The target is a TfoX C-terminal domain-containing protein from a Myxococcaceae bacterium.

Target sequence: MTARRPDARTRALAERRPGDPTPLGEVVNFGPVTLPEFAAIGITTVDQIERLGAEEVCRRYVERFPERLNVNAVVGVVATLEGVPWTRVSAGGRARARRIVADLKGLFGRP

Starting nanobody, numbered sequentially along the chain: QVQLVESGGGLVQAGGSLRLSCAASGRTFSIYFSGWFRQAPGKEREFVAVVIWSRGFTDYAHSVKGRFTISRDNAKNTVYLQMNSLKPEDTAVYYCAVGYDVFPDSSDSYWGQGTQVTVSS

Computed backbone of the complex, before any changes:
Amino acid sequence: MTARRPDARTRALAERRPGDPTPLGEVVNFGPVTLPEFAAIGITTVDQIERLGAEEVCRRYVERFPERLNVNAVVGVVATLEGVPWTRVSAGGRARARRIVADLKGLFGRP
Amino acid sequence: QVQLVESGGGLVQAGGSLRLSCAASGRTFSIYFSGWFRQAPGKEREFVAVVIWSRGFTDYAHSVKGRFTISRDNAKNTVYLQMNSLKPEDTAVYYCAVGYDVFPDSSDSYWGQGTQVTVSS
């Protein structure tokens, strides 16, 4: 019987407290492409996302990386605020992500 | 550039099993994420099983946990979904996806064409 253990990066996300400056590289929702992209916009810790809010973080991200204007990229940010892997984002979080995408499409002039 | 070929779908009676395959070719050395997703008529596409290879992260949708198992054969660059104890609710088009980051994204991910799984009662 294989023991199922959460990845250390999933545990780090689930166990952190609000305001903890947990590096994005220590949580499961960021990987080898997104980590340097978020660093390029000055976001390297989860508490920065908490202070700015998902809407503003995603605005900065899409402004710098327009190809990231899609629901999955935004879900990753929202799920991080929920303390869960992106696969476990709440229905409310997914709805929030869709609203953010719609707002950003309006802001950057894309249907 | 990664090309995906899905196979193994079909019609099966409830309680039965199927094994889906997703063979990857092209620039497979950078694949970080692999997963299976499904879409039933009139519903949004939902994740079924995902894995991040370098981290050992694996997750399953609650509706399939304990019945479905994701695995791989690195020598063949192939990802599998073993589906046991199938239920009519599992009826959907199943898609394989791979990507260079932790989630599917149109910029950094590739999707198969989908394979139909139909589970009759």

All structures here are computer models, and every effect on binding is predicted by scoring their interfaces rather than measured.

The first step is V50Y, in the nanobody's CDR2, where the valine rests against W86 in a target loop. The edit is predicted to weaken binding greatly, and the starting design stays. The variant has no reliable pose, so its contacts are unknown. A tyrosine ring may simply need more room than is available beside the tryptophan.

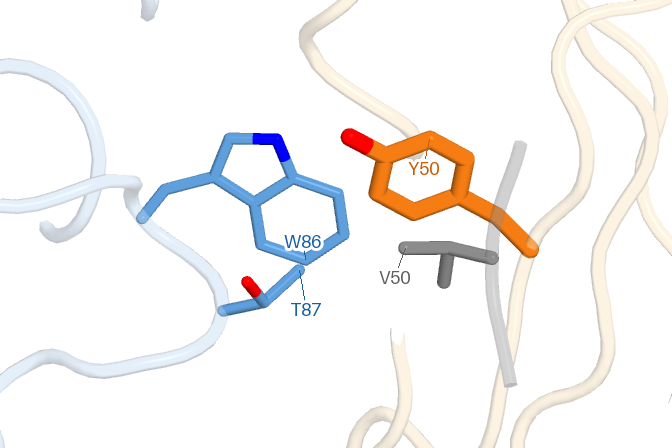
V50Y beside target W86 and T87, with the old side chain in gray, the new one in orange and the target's residues in blue. Throughout, dashed lines are the polar contacts of just the one model drawn; the text goes by what most predictions agree on, which may be fewer bonds.

The next step makes the edit R55T, also in CDR2. The arginine packs against target R9, even though both are positively charged. The result is a large predicted loss, with no trustworthy placement on the target, and R55 is retained. Removing a like charge might seem helpful, but short, branched threonine probably cannot replace the packing of the long arginine side chain.

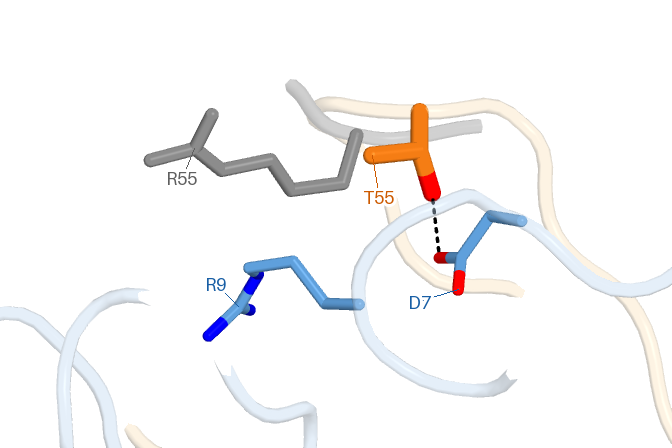
R55T with target D7 and R9.

In CDR3, F103L replaces a phenylalanine that lies against target N72 and W86. This variant outperforms the starting design in silico and becomes the best design so far. Leucine keeps the contact with W86 but not with N72. Elsewhere, nanobody R55 gains a hydrogen bond to the backbone of target G25 and packs against target V28. The smaller side chain may let the whole nanobody settle a little differently, to the benefit of CDR2.

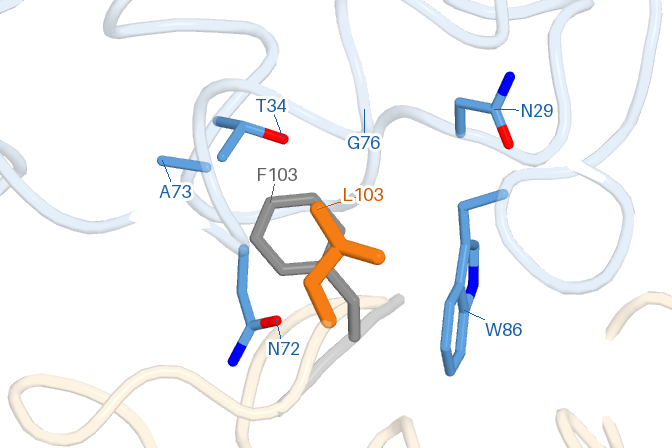
F103L among target N29, T34, N72, A73, G76 and W86.

Working from the F103L design, I52F changes a CDR2 isoleucine that only grazes target V28. It is predicted to impair binding and is dropped. The new ring just brushes target W86, while nanobody F47 gains packing on W86 and L103 on target G76. However, nanobody Y32 loses its contact with target G31, F33 leaves W86, and R55 loses its bond to the G25 backbone. The extra bulk seems to shift its neighbours while adding little contact itself.

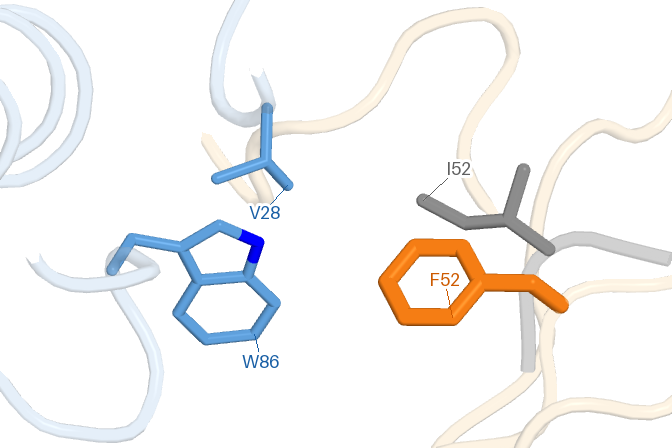
I52F near target V28 and W86.

D101T edits a CDR3 aspartate that nestles against target G31, V33 and T34, hydrogen bonding to their backbone and also to the T34 side chain. The variant is far inferior by the score, cannot be placed with confidence and is discarded. These target residues lie where a loop turns into a helix. Such sites typically expose backbone NH groups that suit a carboxylate, and a neutral threonine hydroxyl is probably a poor substitute.

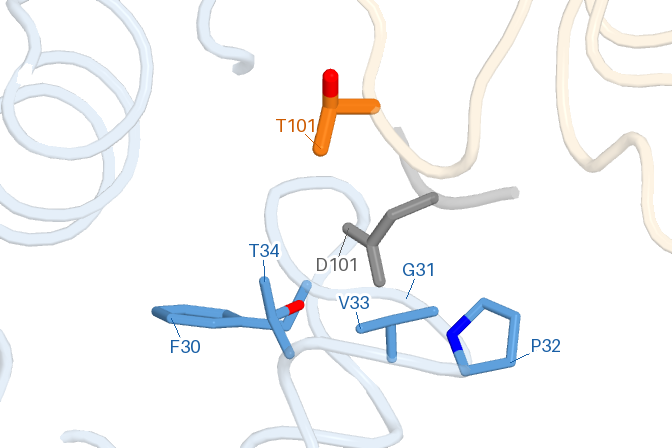
D101T, laid onto the earlier design's pose, with target F30, G31, P32, V33 and T34.

The following step returns to position 103 with L103M, exchanging the leucine that leans on target W86. Predicted binding is essentially unchanged, so leucine stays. Methionine touches both W86 and target N72, as phenylalanine did. A flexible hydrophobic side chain apparently fits here too, but reaching N72 brings no evident benefit.

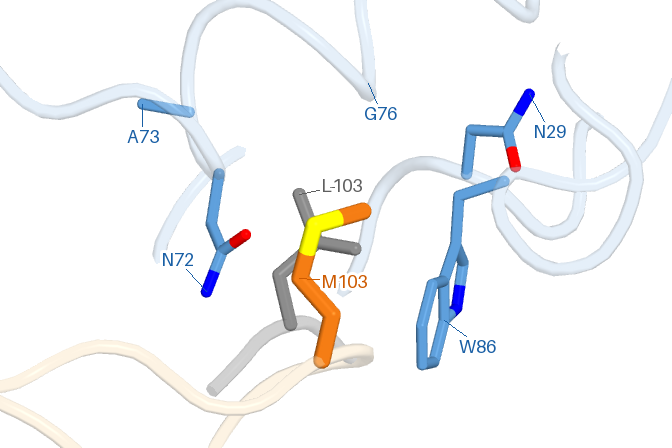
L103M with target N29, N72, A73, G76 and W86.

Next door in CDR3, V102A trims a valine that packs against N29 and F30 in a target loop. This brings a predicted gain, and the best design so far now carries both F103L and V102A. Alanine keeps those contacts, and its backbone forms a hydrogen bond to target W86, which was present in the starting design but absent after F103L. Nanobody L103 also gains contact with N29. Shedding the valine's branches plausibly lets the CDR3 backbone sit closer to the target.

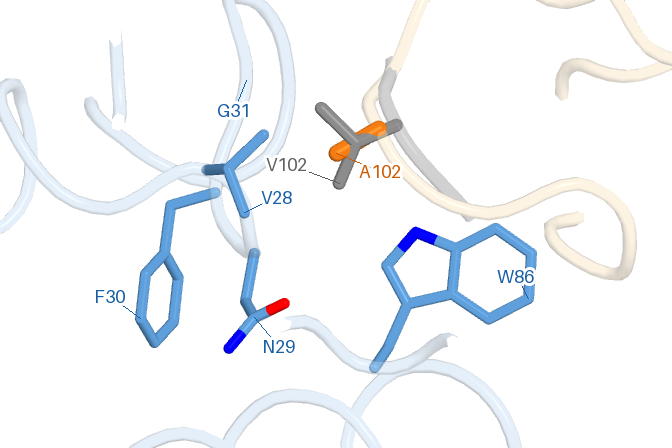
V102A with target V28, N29, F30, G31 and W86.

Further along CDR3, S109G alters a serine that has no consistent contact with the target. The variant underperforms the best design so far in silico and is set aside. Glycine makes no lasting contact either, so the interface does not explain the result. One possibility is that the added backbone freedom makes CDR3 less able to hold its shape.

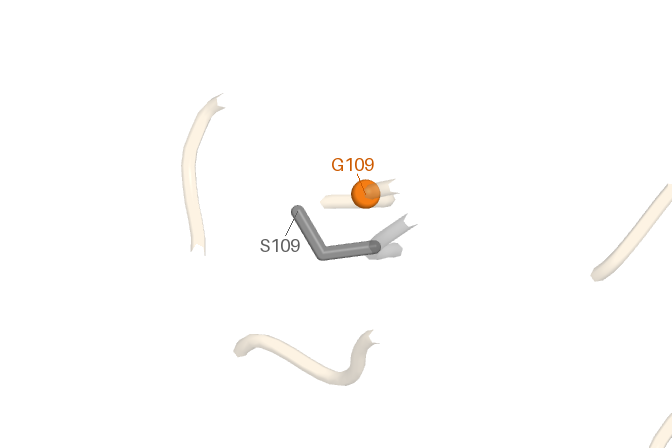
S109G, with no target residue close enough to be drawn.

The step F33A moves to CDR1, where the phenylalanine sits against target W86. A large predicted loss follows, with no dependable pose, and F33 remains. Alanine removes an aromatic partner for the tryptophan. The ring may also support the neighbouring nanobody loops, in which case the cost would extend beyond its own contact.

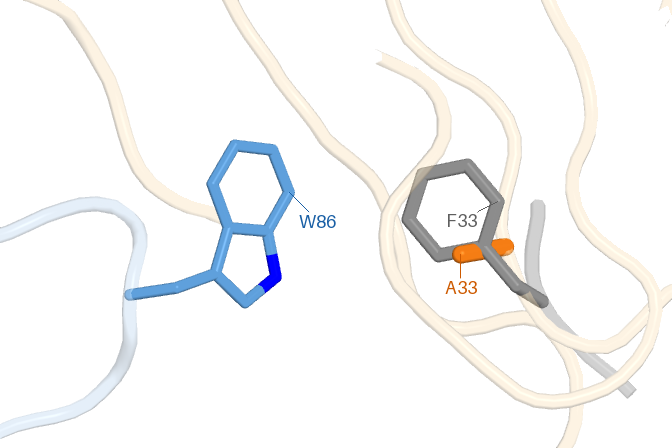
F33A beside target W86.

D101G revisits the CDR3 aspartate that hydrogen bonds with target G31, V33 and T34. It is predicted to weaken binding severely and is not kept. Once again, no convincing complex emerges. Threonine offers a different polar group and glycine offers no side chain at all, so their shared outcome suggests that the carboxylate itself anchors CDR3 at the start of the target helix.

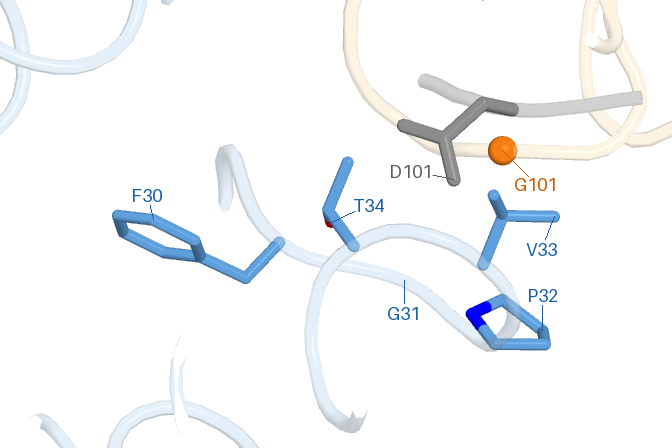
D101G with target F30, G31, P32, V33 and T34.

L103Q puts a polar side chain in place of the CDR3 leucine, which in the best design so far touches target N29, N72, V75, G76 and W86. By the score the two designs are about level, and leucine is retained. Glutamine packs against N72 and W86 and hydrogen bonds to the N72 backbone. That bond may offset the lost packing, or the site may care little about this side chain.

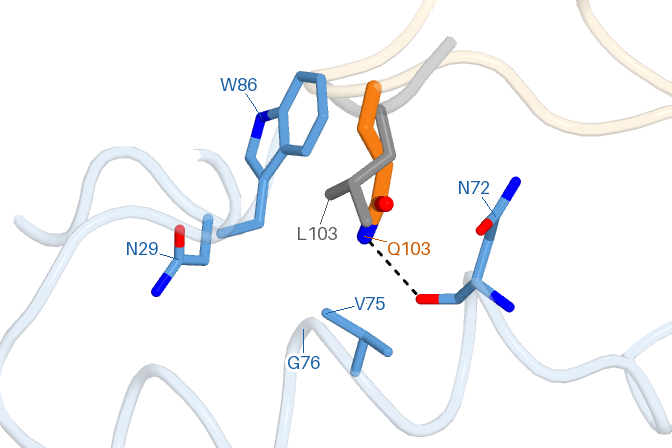
L103Q among target N29, N72, V75, G76 and W86.

L103G takes away that same leucine side chain, with its spread of contacts from target N29 to W86. Predicted binding again hardly moves, and the best design so far is unchanged. Glycine makes only glancing contact with W86, which suggests that the leucine's packing contributes little. The earlier gain from F103L therefore probably owes more to removing an awkward ring than to any special virtue of leucine.

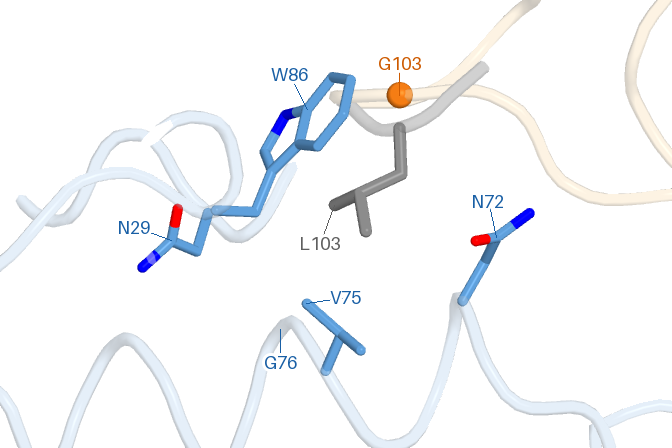
L103G among target N29, N72, V75, G76 and W86.

Back in CDR2, W53P replaces a tryptophan that forms no lasting contact with the target. The edit is predicted to improve binding and joins F103L and V102A in the best design so far. Proline has no regular contact either. Meanwhile, nanobody F33 and V50 stop packing on target W86, and the backbone of nanobody Y60 loses a hydrogen bond to target R88. These changes do not account for the gain, though proline might hold CDR2 in a favorable shape.

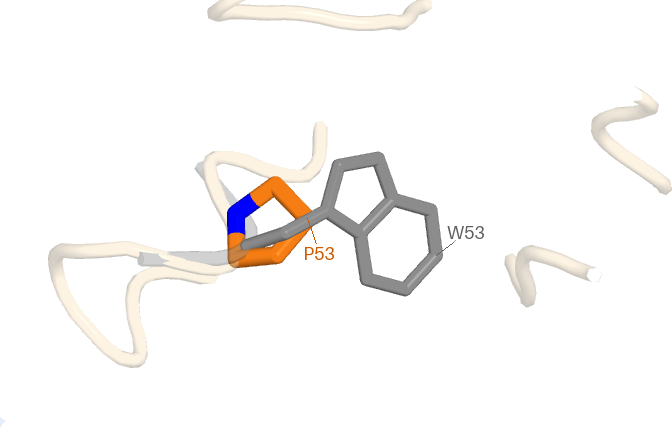
W53P, with no target residue near enough to be shown.

On this new background, D59W changes a CDR2 aspartate that packs against target T87, hydrogen bonds to it and forms a salt bridge with target R88. The variant underperforms by a wide margin in silico and is rejected. Its position on the target is too uncertain to read contacts from. Tryptophan removes the negative charge and adds considerable bulk, and either could be responsible.

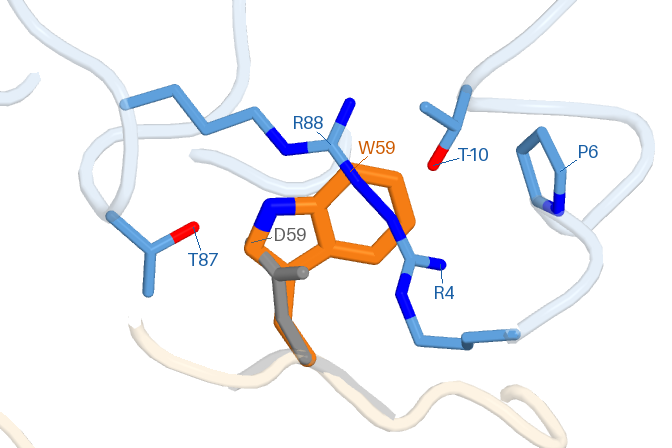
D59W, superimposed on the earlier design's pose, with target R4, P6, T10, T87 and R88.

D59A puts a small side chain in place of the same aspartate, the partner of target T87 and R88. This too is a large predicted loss without a credible pose, so D59 stays. Alanine is unlikely to crowd anything. Taken together, the two edits point to the missing hydrogen bond and salt bridge as the likely common cause.

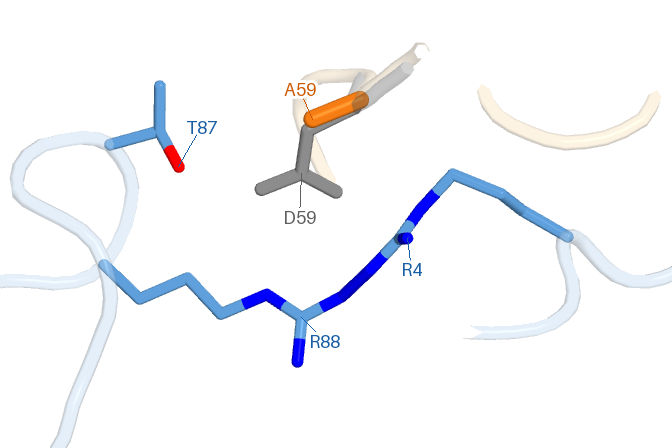
D59A, superimposed on the earlier design's pose, with target R4, T87 and R88.

R55S edits the CDR2 arginine, which still lies against target R9 and by now hydrogen bonds to the backbone of target G25, V27 and F30. The edit is predicted to impair binding sharply and is discarded. As with threonine, the model finds no reliable arrangement. Serine can donate a hydrogen bond, but it is probably too short to reach those backbone carbonyls or to pack along R9.

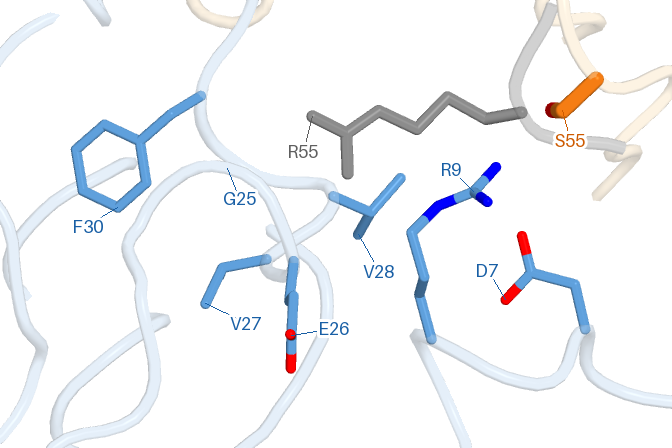
R55S, laid onto the earlier design's pose, with target D7, R9, G25, E26, V27, V28 and F30.

At the neighbouring position, S54Q lengthens a CDR2 serine that skims target R9. There is no appreciable predicted change, and serine is kept. Glutamine finds no stable partner on the target. The position seems to lie at the edge of the interface, where a longer polar side chain can point into solvent.

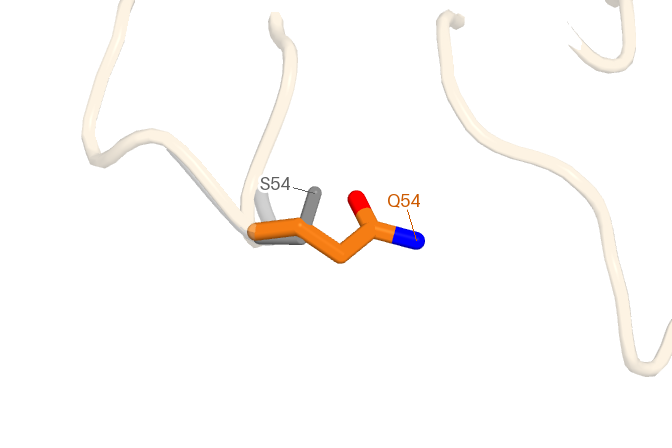
S54Q, with no target residue within drawing range.

R55M swaps in a long, uncharged side chain for the arginine that packs on target R9 and bonds to the backbone of target G25, V27 and F30. The variant is inferior by the score, though less so than the threonine and serine variants, and arginine remains. Methionine packs against R9 and target V28 but makes none of the hydrogen bonds. Length thus appears to preserve the pose, while arginine's guanidinium group seems to add enough to outweigh the nearby positive charge.

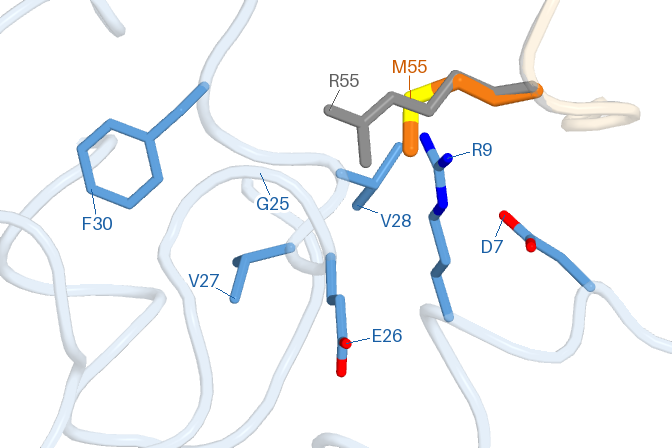
R55M with target D7, R9, G25, E26, V27, V28 and F30.

The best design overall carries W53P, V102A and F103L. It shows a large predicted gain over the starting nanobody, and its interface is modelled with moderate confidence.

Final sequence: QVQLVESGGGLVQAGGSLRLSCAASGRTFSIYFSGWFRQAPGKEREFVAVVIPSRGFTDYAHSVKGRFTISRDNAKNTVYLQMNSLKPEDTAVYYCAVGYDALPDSSDSYWGQGTQVTVSS

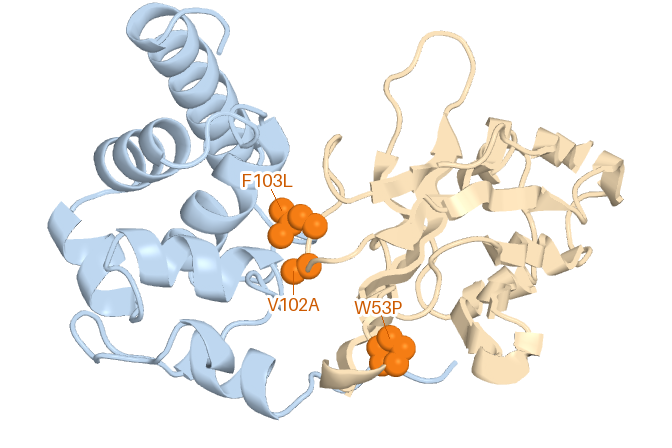
The final complex, with the target in pale blue, the nanobody in pale orange and the side chains that differ from the start as orange spheres.

Against this target, the predictions favor keeping a set of charged anchors on the nanobody. D101 supplies a carboxylate for target G31, V33 and T34, and D59 supplies another for target T87 and R88. R55 provides a long hydrogen bond donor that reaches the target backbone at G25, V27 and F30. Every replacement tried at these positions is predicted to weaken binding.

Around target W86, the predictions favor a close fit without excess bulk: alanine at nanobody position 102, and leucine rather than phenylalanine at 103, where methionine, glutamine and glycine do about as well. Proline is preferred to tryptophan at 53, for reasons the contacts leave open, while 54 accepts serine or glutamine. The final model also pairs nanobody D105, S107 and D108 with target R68 and framework E44 with target R98, and packs nanobody Y32, F47 and F57 against the target, but no step tests these residues.

The predictions argue against aromatic rings at nanobody positions 50 and 52, alanine at 33 and glycine at 109. They also argue against removing R55 merely because it lies near another arginine.